Biochemist: The target is a tail assembly chaperone from Enterobacter, possibly a single domain of it: MIMGTAYVWSPSSSGFYPESEKERLKEIGAWPSDGVEVTEEEYEALFQVPPGKYIDTVDGRPGWVSAPTPPNSELLAKAISDLSAVYKSDINELNTAYLAAIVNDGPTEATKQLAVRNQITARKAKYATDIQEAKSRYPV

The starting binder is a nanobody, numbered sequentially along its chain: QVQLQESGGGLVQAGGSLRLSCAVSGITLSILVMYWYRQAPGKQRELVAIIIDERNIFYADSAKGRFTISRDNTKNTVYLQMDNLKPEDTAVYYCNAARRGTDYWGQGTQVTVSS

This is the structural model for those sequences.
């Protein structure tokens, strides 16, 4: 009975080959010569891949291997994109608050307008700082 | 329920190209061995191409250099790109999937290559 062995792993081709297809794949010349037996349970456990890893050969068997780190240019681009999205959202909220202070302004509402204007200035400064921090984290 | 549905066949002049598609439903494509077969009138069904995964692809001699099998797991679809078509490529093309000893077949798509 083969219920315990569901696949073979081929180290040379980095692939799982199902035992149920063995005869057809052998007739075609596609069955690997270096297959290592893998149970259904092992196969399914291997596909619960930890973050940052992928499946490849480890000591002659399938296992988890660390994925290459993306180049800093890609990491920086992503970080800047994320920072810009948050900045745009925050600035839109502050602009709305400033417009509300103008529309509902009484004779002496200059203090409320100044407070929102100061928040906008501070948020722009934080954005500039966040961008420089990202560039320091992912030098290109 | 697992279903395979081919599309993309038709009439084309010799030297032309077609791209066949096989939409898979009811099961995740990435766990299947996928095959393309063809059957011309009066002939036995013959293998064209196999994809086990993106790194493990096999072609019949008649298809090498002219046909390309591929898949898009996000669309759950397998493709057969057929270039430099010849009249002898005229056939019904079938996609076939296999898992745990069970075969699934599409209804086929007709490819006709004129001189």

Structural biologist: Every structure and outcome we discuss is computed, not measured.

Biochemist: What happens with F58Y+R99W+R100K in the nanobody?

Structural biologist: A large predicted loss. In the parent, Phe58 in CDR2 rests against target Ala30, while Arg99 and Arg100 in CDR3 form salt bridges with target Glu40. The variant has no reliable pose, and the replacements share the blame.

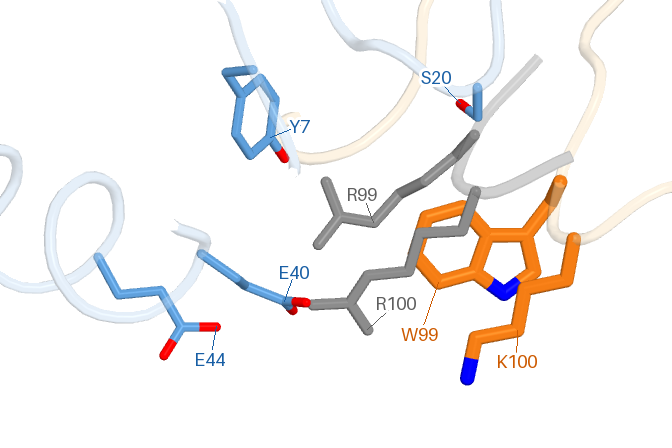
R99W+R100K near target Ser20, Glu40 and Glu44, with old side chains gray, new ones orange and target residues blue. The close-ups each come from a single predicted structure, whose polar contacts are dashed; the text goes by what most predictions agree on, which may be fewer bonds.

Biochemist: And I50L, in CDR2?

Structural biologist: It outperforms the parent in silico and is carried forward. Like isoleucine, leucine packs against Leu25 and Ile28 on a target helix. Elsewhere, binder Tyr35 gains contact with target Ile28, and binder Arg55 with target Ser14. Moving the side chain's branch may let the surfaces settle together better.

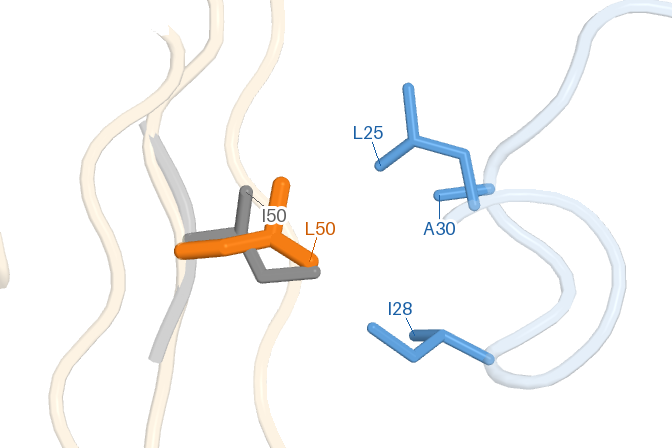
I50L beside target Leu25, Ile28 and Ala30.

Biochemist: With Leu50 in place, what does D103G do?

Structural biologist: Predicted affinity is much lower. Asp103 in CDR3 forms a salt bridge with target Arg24, whereas glycine makes no lasting contact. Binder Asn56 also stops packing against target Tyr17. Losing the charge pair is the likeliest cause.

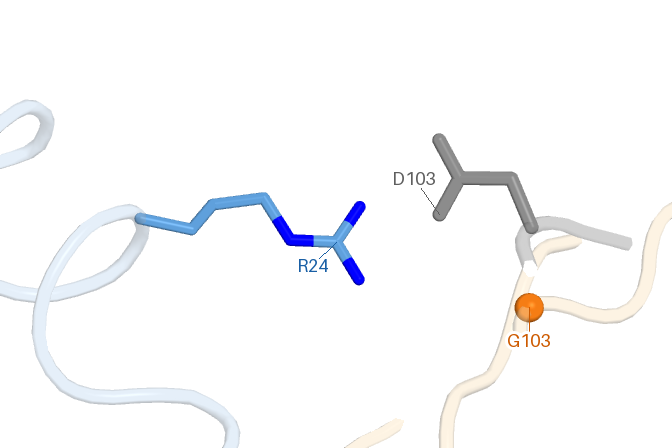
D103G with target Arg24.

Biochemist: How about R55E, in CDR2?

Structural biologist: It is expected to hurt badly. Arg55 lies against target Ser14 and hydrogen-bonds to its backbone. The variant cannot be placed with confidence, perhaps because glutamate is shorter, oppositely charged and unable to donate that bond.

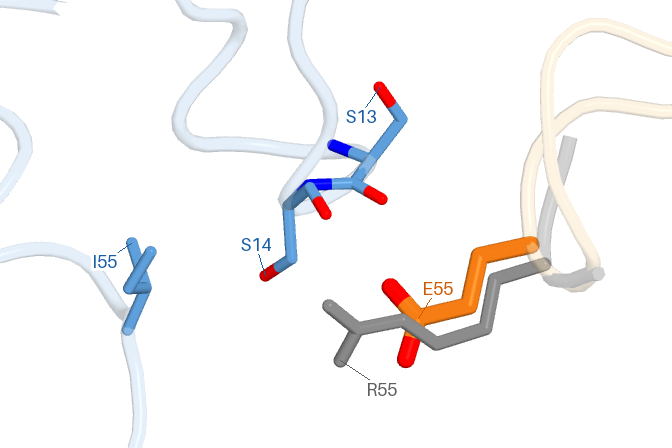
R55E laid onto the parent's pose, near target Ser13, Ser14 and Ile55.

Biochemist: What does F58L give?

Structural biologist: It underperforms by a wide margin in silico. The parent's ring packs on target Ala30, and with leucine no dependable pose emerges. A broad, flat side chain may cover this loop better than a branched one.

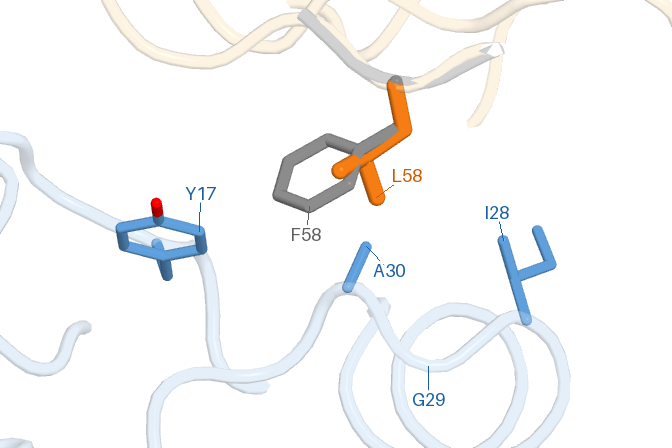
F58L laid onto the parent's pose, near target Ile28, Gly29 and Ala30.

Biochemist: And F58Y alone?

Structural biologist: Predicted affinity is about the same, so Phe58 stays. Tyrosine keeps the packing against target Ala30, and its hydroxyl brings no evident benefit. That points to the CDR3 replacements as the probable trouble in the first design.

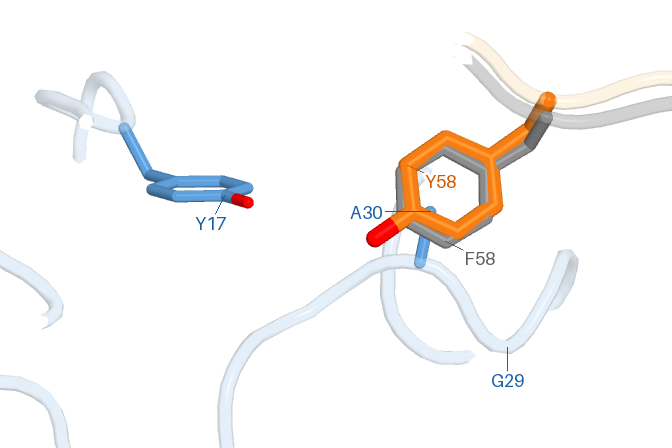
F58Y beside target Tyr17, Gly29 and Ala30.

Biochemist: How does N56D fare, also in CDR2?

Structural biologist: It is predicted to diminish binding sharply. Asn56 hydrogen-bonds to target Ser13, including its backbone, and to target Tyr17, against which it also packs. Aspartate leaves the pose uncertain. It has nearly the same shape, so the new charge or the missing amide donor is probably responsible.

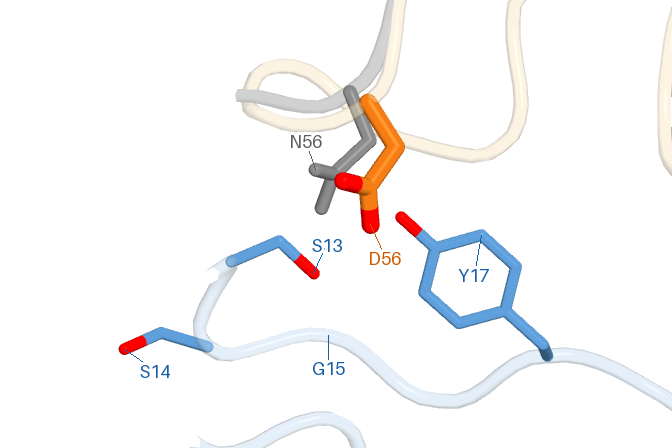
N56D laid onto the parent's pose, near target Ser13, Ser14 and Tyr17.

Biochemist: What about I52L, in the same loop?

Structural biologist: A predicted gain, and this becomes the parent. Both side chains pack against target Tyr17. Binder Ala98 now touches target Glu21, but binder Asp103 moves near that same negative charge, and binder Asn56 loses its packing on Tyr17. These mixed shifts don't clearly explain the gain.

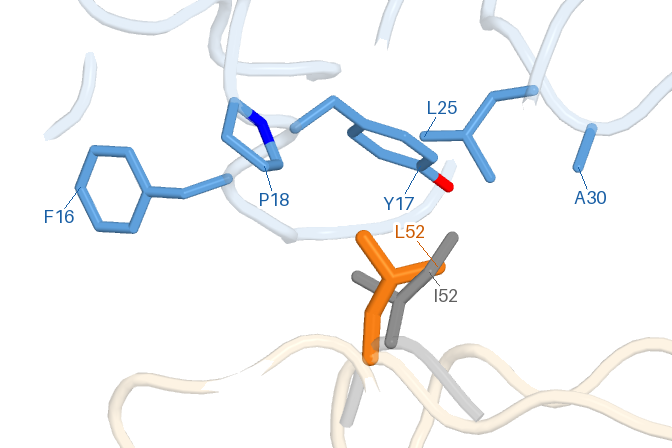
I52L among target Tyr17, Pro18 and Leu25.

Biochemist: What does N56D do now that Leu52 is present?

Structural biologist: Again, predicted affinity falls steeply. The parent's Asn56 still hydrogen-bonds to target Ser13 and Tyr17, and the aspartate variant finds no convincing pose. The preference for the amide thus holds in both backgrounds.

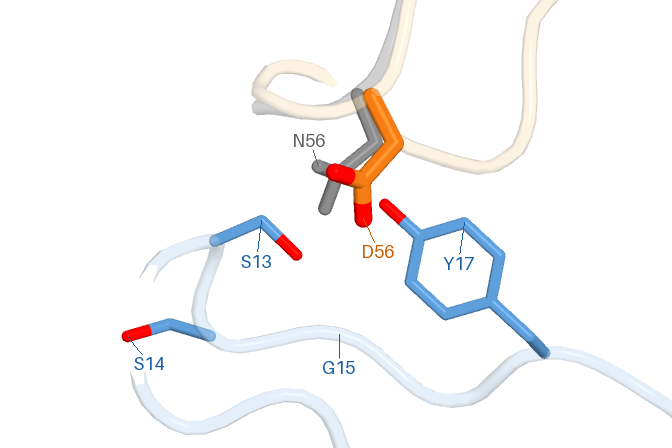
N56D laid onto the Leu52 parent's pose, near target Ser13, Gly15 and Tyr17.

Biochemist: And T28S+I31R+R99L, across CDR1 and CDR3?

Structural biologist: The combination is predicted to boost binding, and all three are kept. Binder Ile31 has no stable contact, but Arg31 forms a salt bridge with target Glu44 and packs against target Phe47. Arginine suits such a spot, with a charged tip on a hydrocarbon stem. Binder positions 28 and 99 make no persistent contact before or after, Arg99 having already lost its starting salt bridge. Arg31 is the plausible contributor, though no design isolates it.

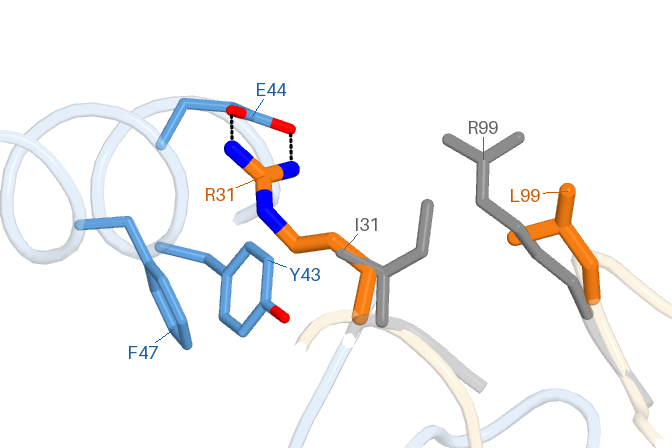
I31R+R99L, with target Tyr43, Glu44 and Phe47.

Biochemist: Next door in CDR1, what about S30N?

Structural biologist: No real change is predicted, and Ser30 stays. Serine only grazes target Phe47, while asparagine packs against it. A polar amide may gain little from lying on a hydrophobic ring.

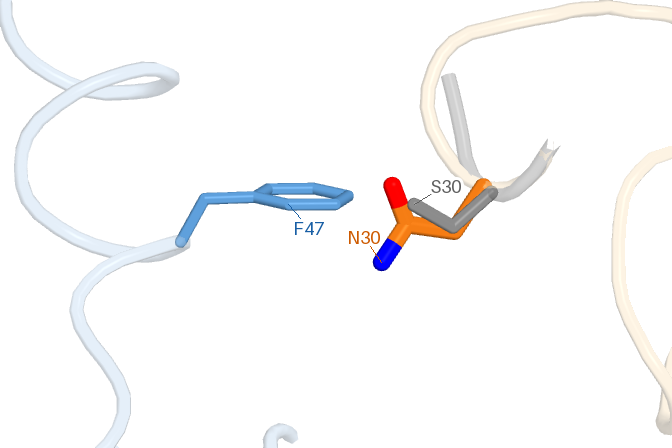
S30N beside target Phe47.

Biochemist: What comes of E54D, in CDR2?

Structural biologist: It matches the parent in silico and is not adopted. Neither acid makes sustained contact with the target, so shortening the side chain presumably matters little.

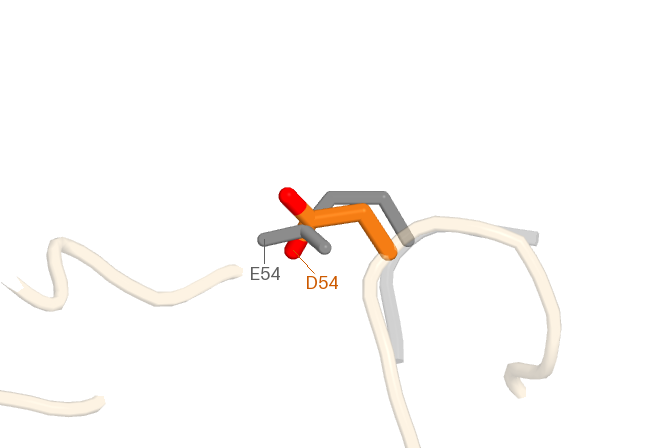
E54D, with no target residue close enough to be drawn.

Biochemist: What about L52S+N56M+F58Q?

Structural biologist: Together they are expected to hurt severely. In the parent, Leu52 packs on target Tyr17, Asn56 bonds to target Ser13 and Tyr17, and Phe58 covers target Ala30. No trustworthy pose remains. Making the hydrophobic positions polar and the polar one hydrophobic probably mismatches this surface, but the individual effects cannot be separated.

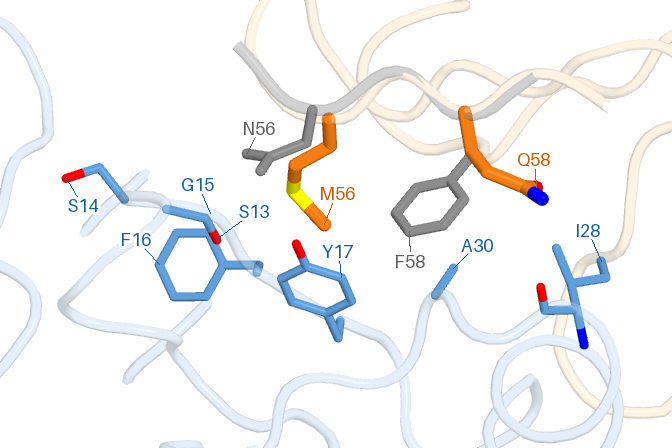
N56M+F58Q laid onto the parent's pose, near target Ser13, Tyr17 and Ala30.

Biochemist: How does F58L behave in the current parent?

Structural biologist: It underperforms in silico, plainly but less drastically than before. Leucine keeps phenylalanine's contact with target Ala30 and adds target Ile28, yet binder Leu50 loses its packing on target Leu25. The new contact may come at the expense of a neighbour's fit.

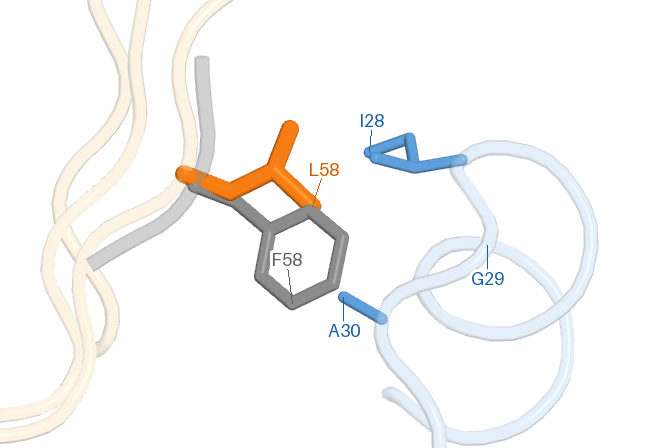
F58L beside target Ile28, Gly29 and Ala30.

Biochemist: And S30G+N56S+N96T?

Structural biologist: Predicted affinity is far lower. Binder Ser56 merely brushes target Ser13, Gly15 and Tyr17, without asparagine's hydrogen bonds. In CDR3, Thr96 loses the bond Asn96 makes to target Arg24. Binder position 30 trades a faint touch on target Phe47 for one on Tyr43.

Binder Val33 and Phe58 gain packing on target Glu21 and Tyr17, respectively, while binder Arg31 and Tyr35 lose theirs on target Phe47 and Ile28. The lost hydrogen bonds are a likely cause, though no single replacement can be blamed.

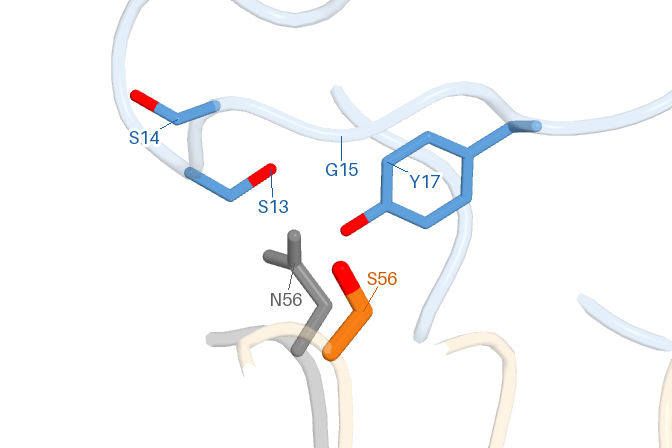
N56S near target Ser13, Gly15 and Tyr17.

Biochemist: What does S30G+L50E+D103Y do?

Structural biologist: It brings a heavy predicted loss, with no well-defined pose. The parent's Ser30 only skims target Phe47, but Leu50 packs on target Leu25 and Ile28, and Asp103 pairs with target Arg24, despite nearby Glu21. Putting a charge against hydrophobic residues and removing a salt bridge could each be costly.

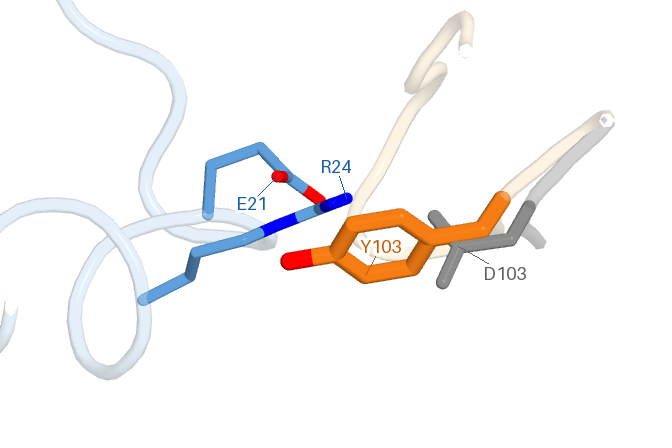
D103Y laid onto the parent's pose, near target Glu21 and Arg24.

Biochemist: Which design is best overall?

Structural biologist: The one carrying T28S+I31R+I50L+I52L+R99L. It far outperforms the starting nanobody in silico, and its interface is confidently predicted. Its sequence is: QVQLQESGGGLVQAGGSLRLSCAVSGISLSRLVMYWYRQAPGKQRELVALILDERNIFYADSAKGRFTISRDNTKNTVYLQMDNLKPEDTAVYYCNAALRGTDYWGQGTQVTVSS

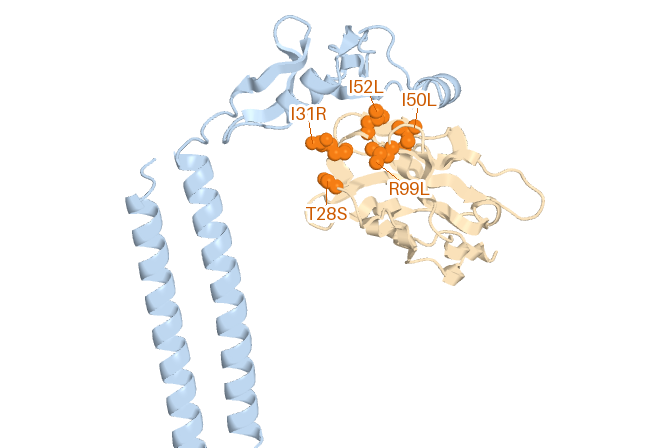
The whole final complex, with the target pale blue, the binder pale orange and side chains that differ from the start as orange spheres.

Biochemist: So what does this target want from a binder?

Structural biologist: The predictions favor polar partners around target Arg24: a salt bridge from binder Asp103 and hydrogen bonds from Tyr35, Tyr37 and Asn96. Beside these, they favor hydrophobic packing, with binder Leu50 on target Leu25 and Ile28, Leu52 on target Tyr17, and an aromatic ring at 58 on target Ala30.

Binder Asn56 supplies a neutral amide for target Ser13 and Tyr17. The target's acids meet arginines: binder Arg31 at Glu44, Arg100 at Glu40, and Arg55 at Asp56. Arg55 also bonds to the backbone of target Ser14 and Ile55.

Conservative replacements at binder positions 30 and 54 make little predicted difference. The predictions argue against acids at binder positions 55 and 56, leucine at 58 and removing Asp103. Less directly, since those replacements come in groups, they also disfavor polar side chains at 50 and 52.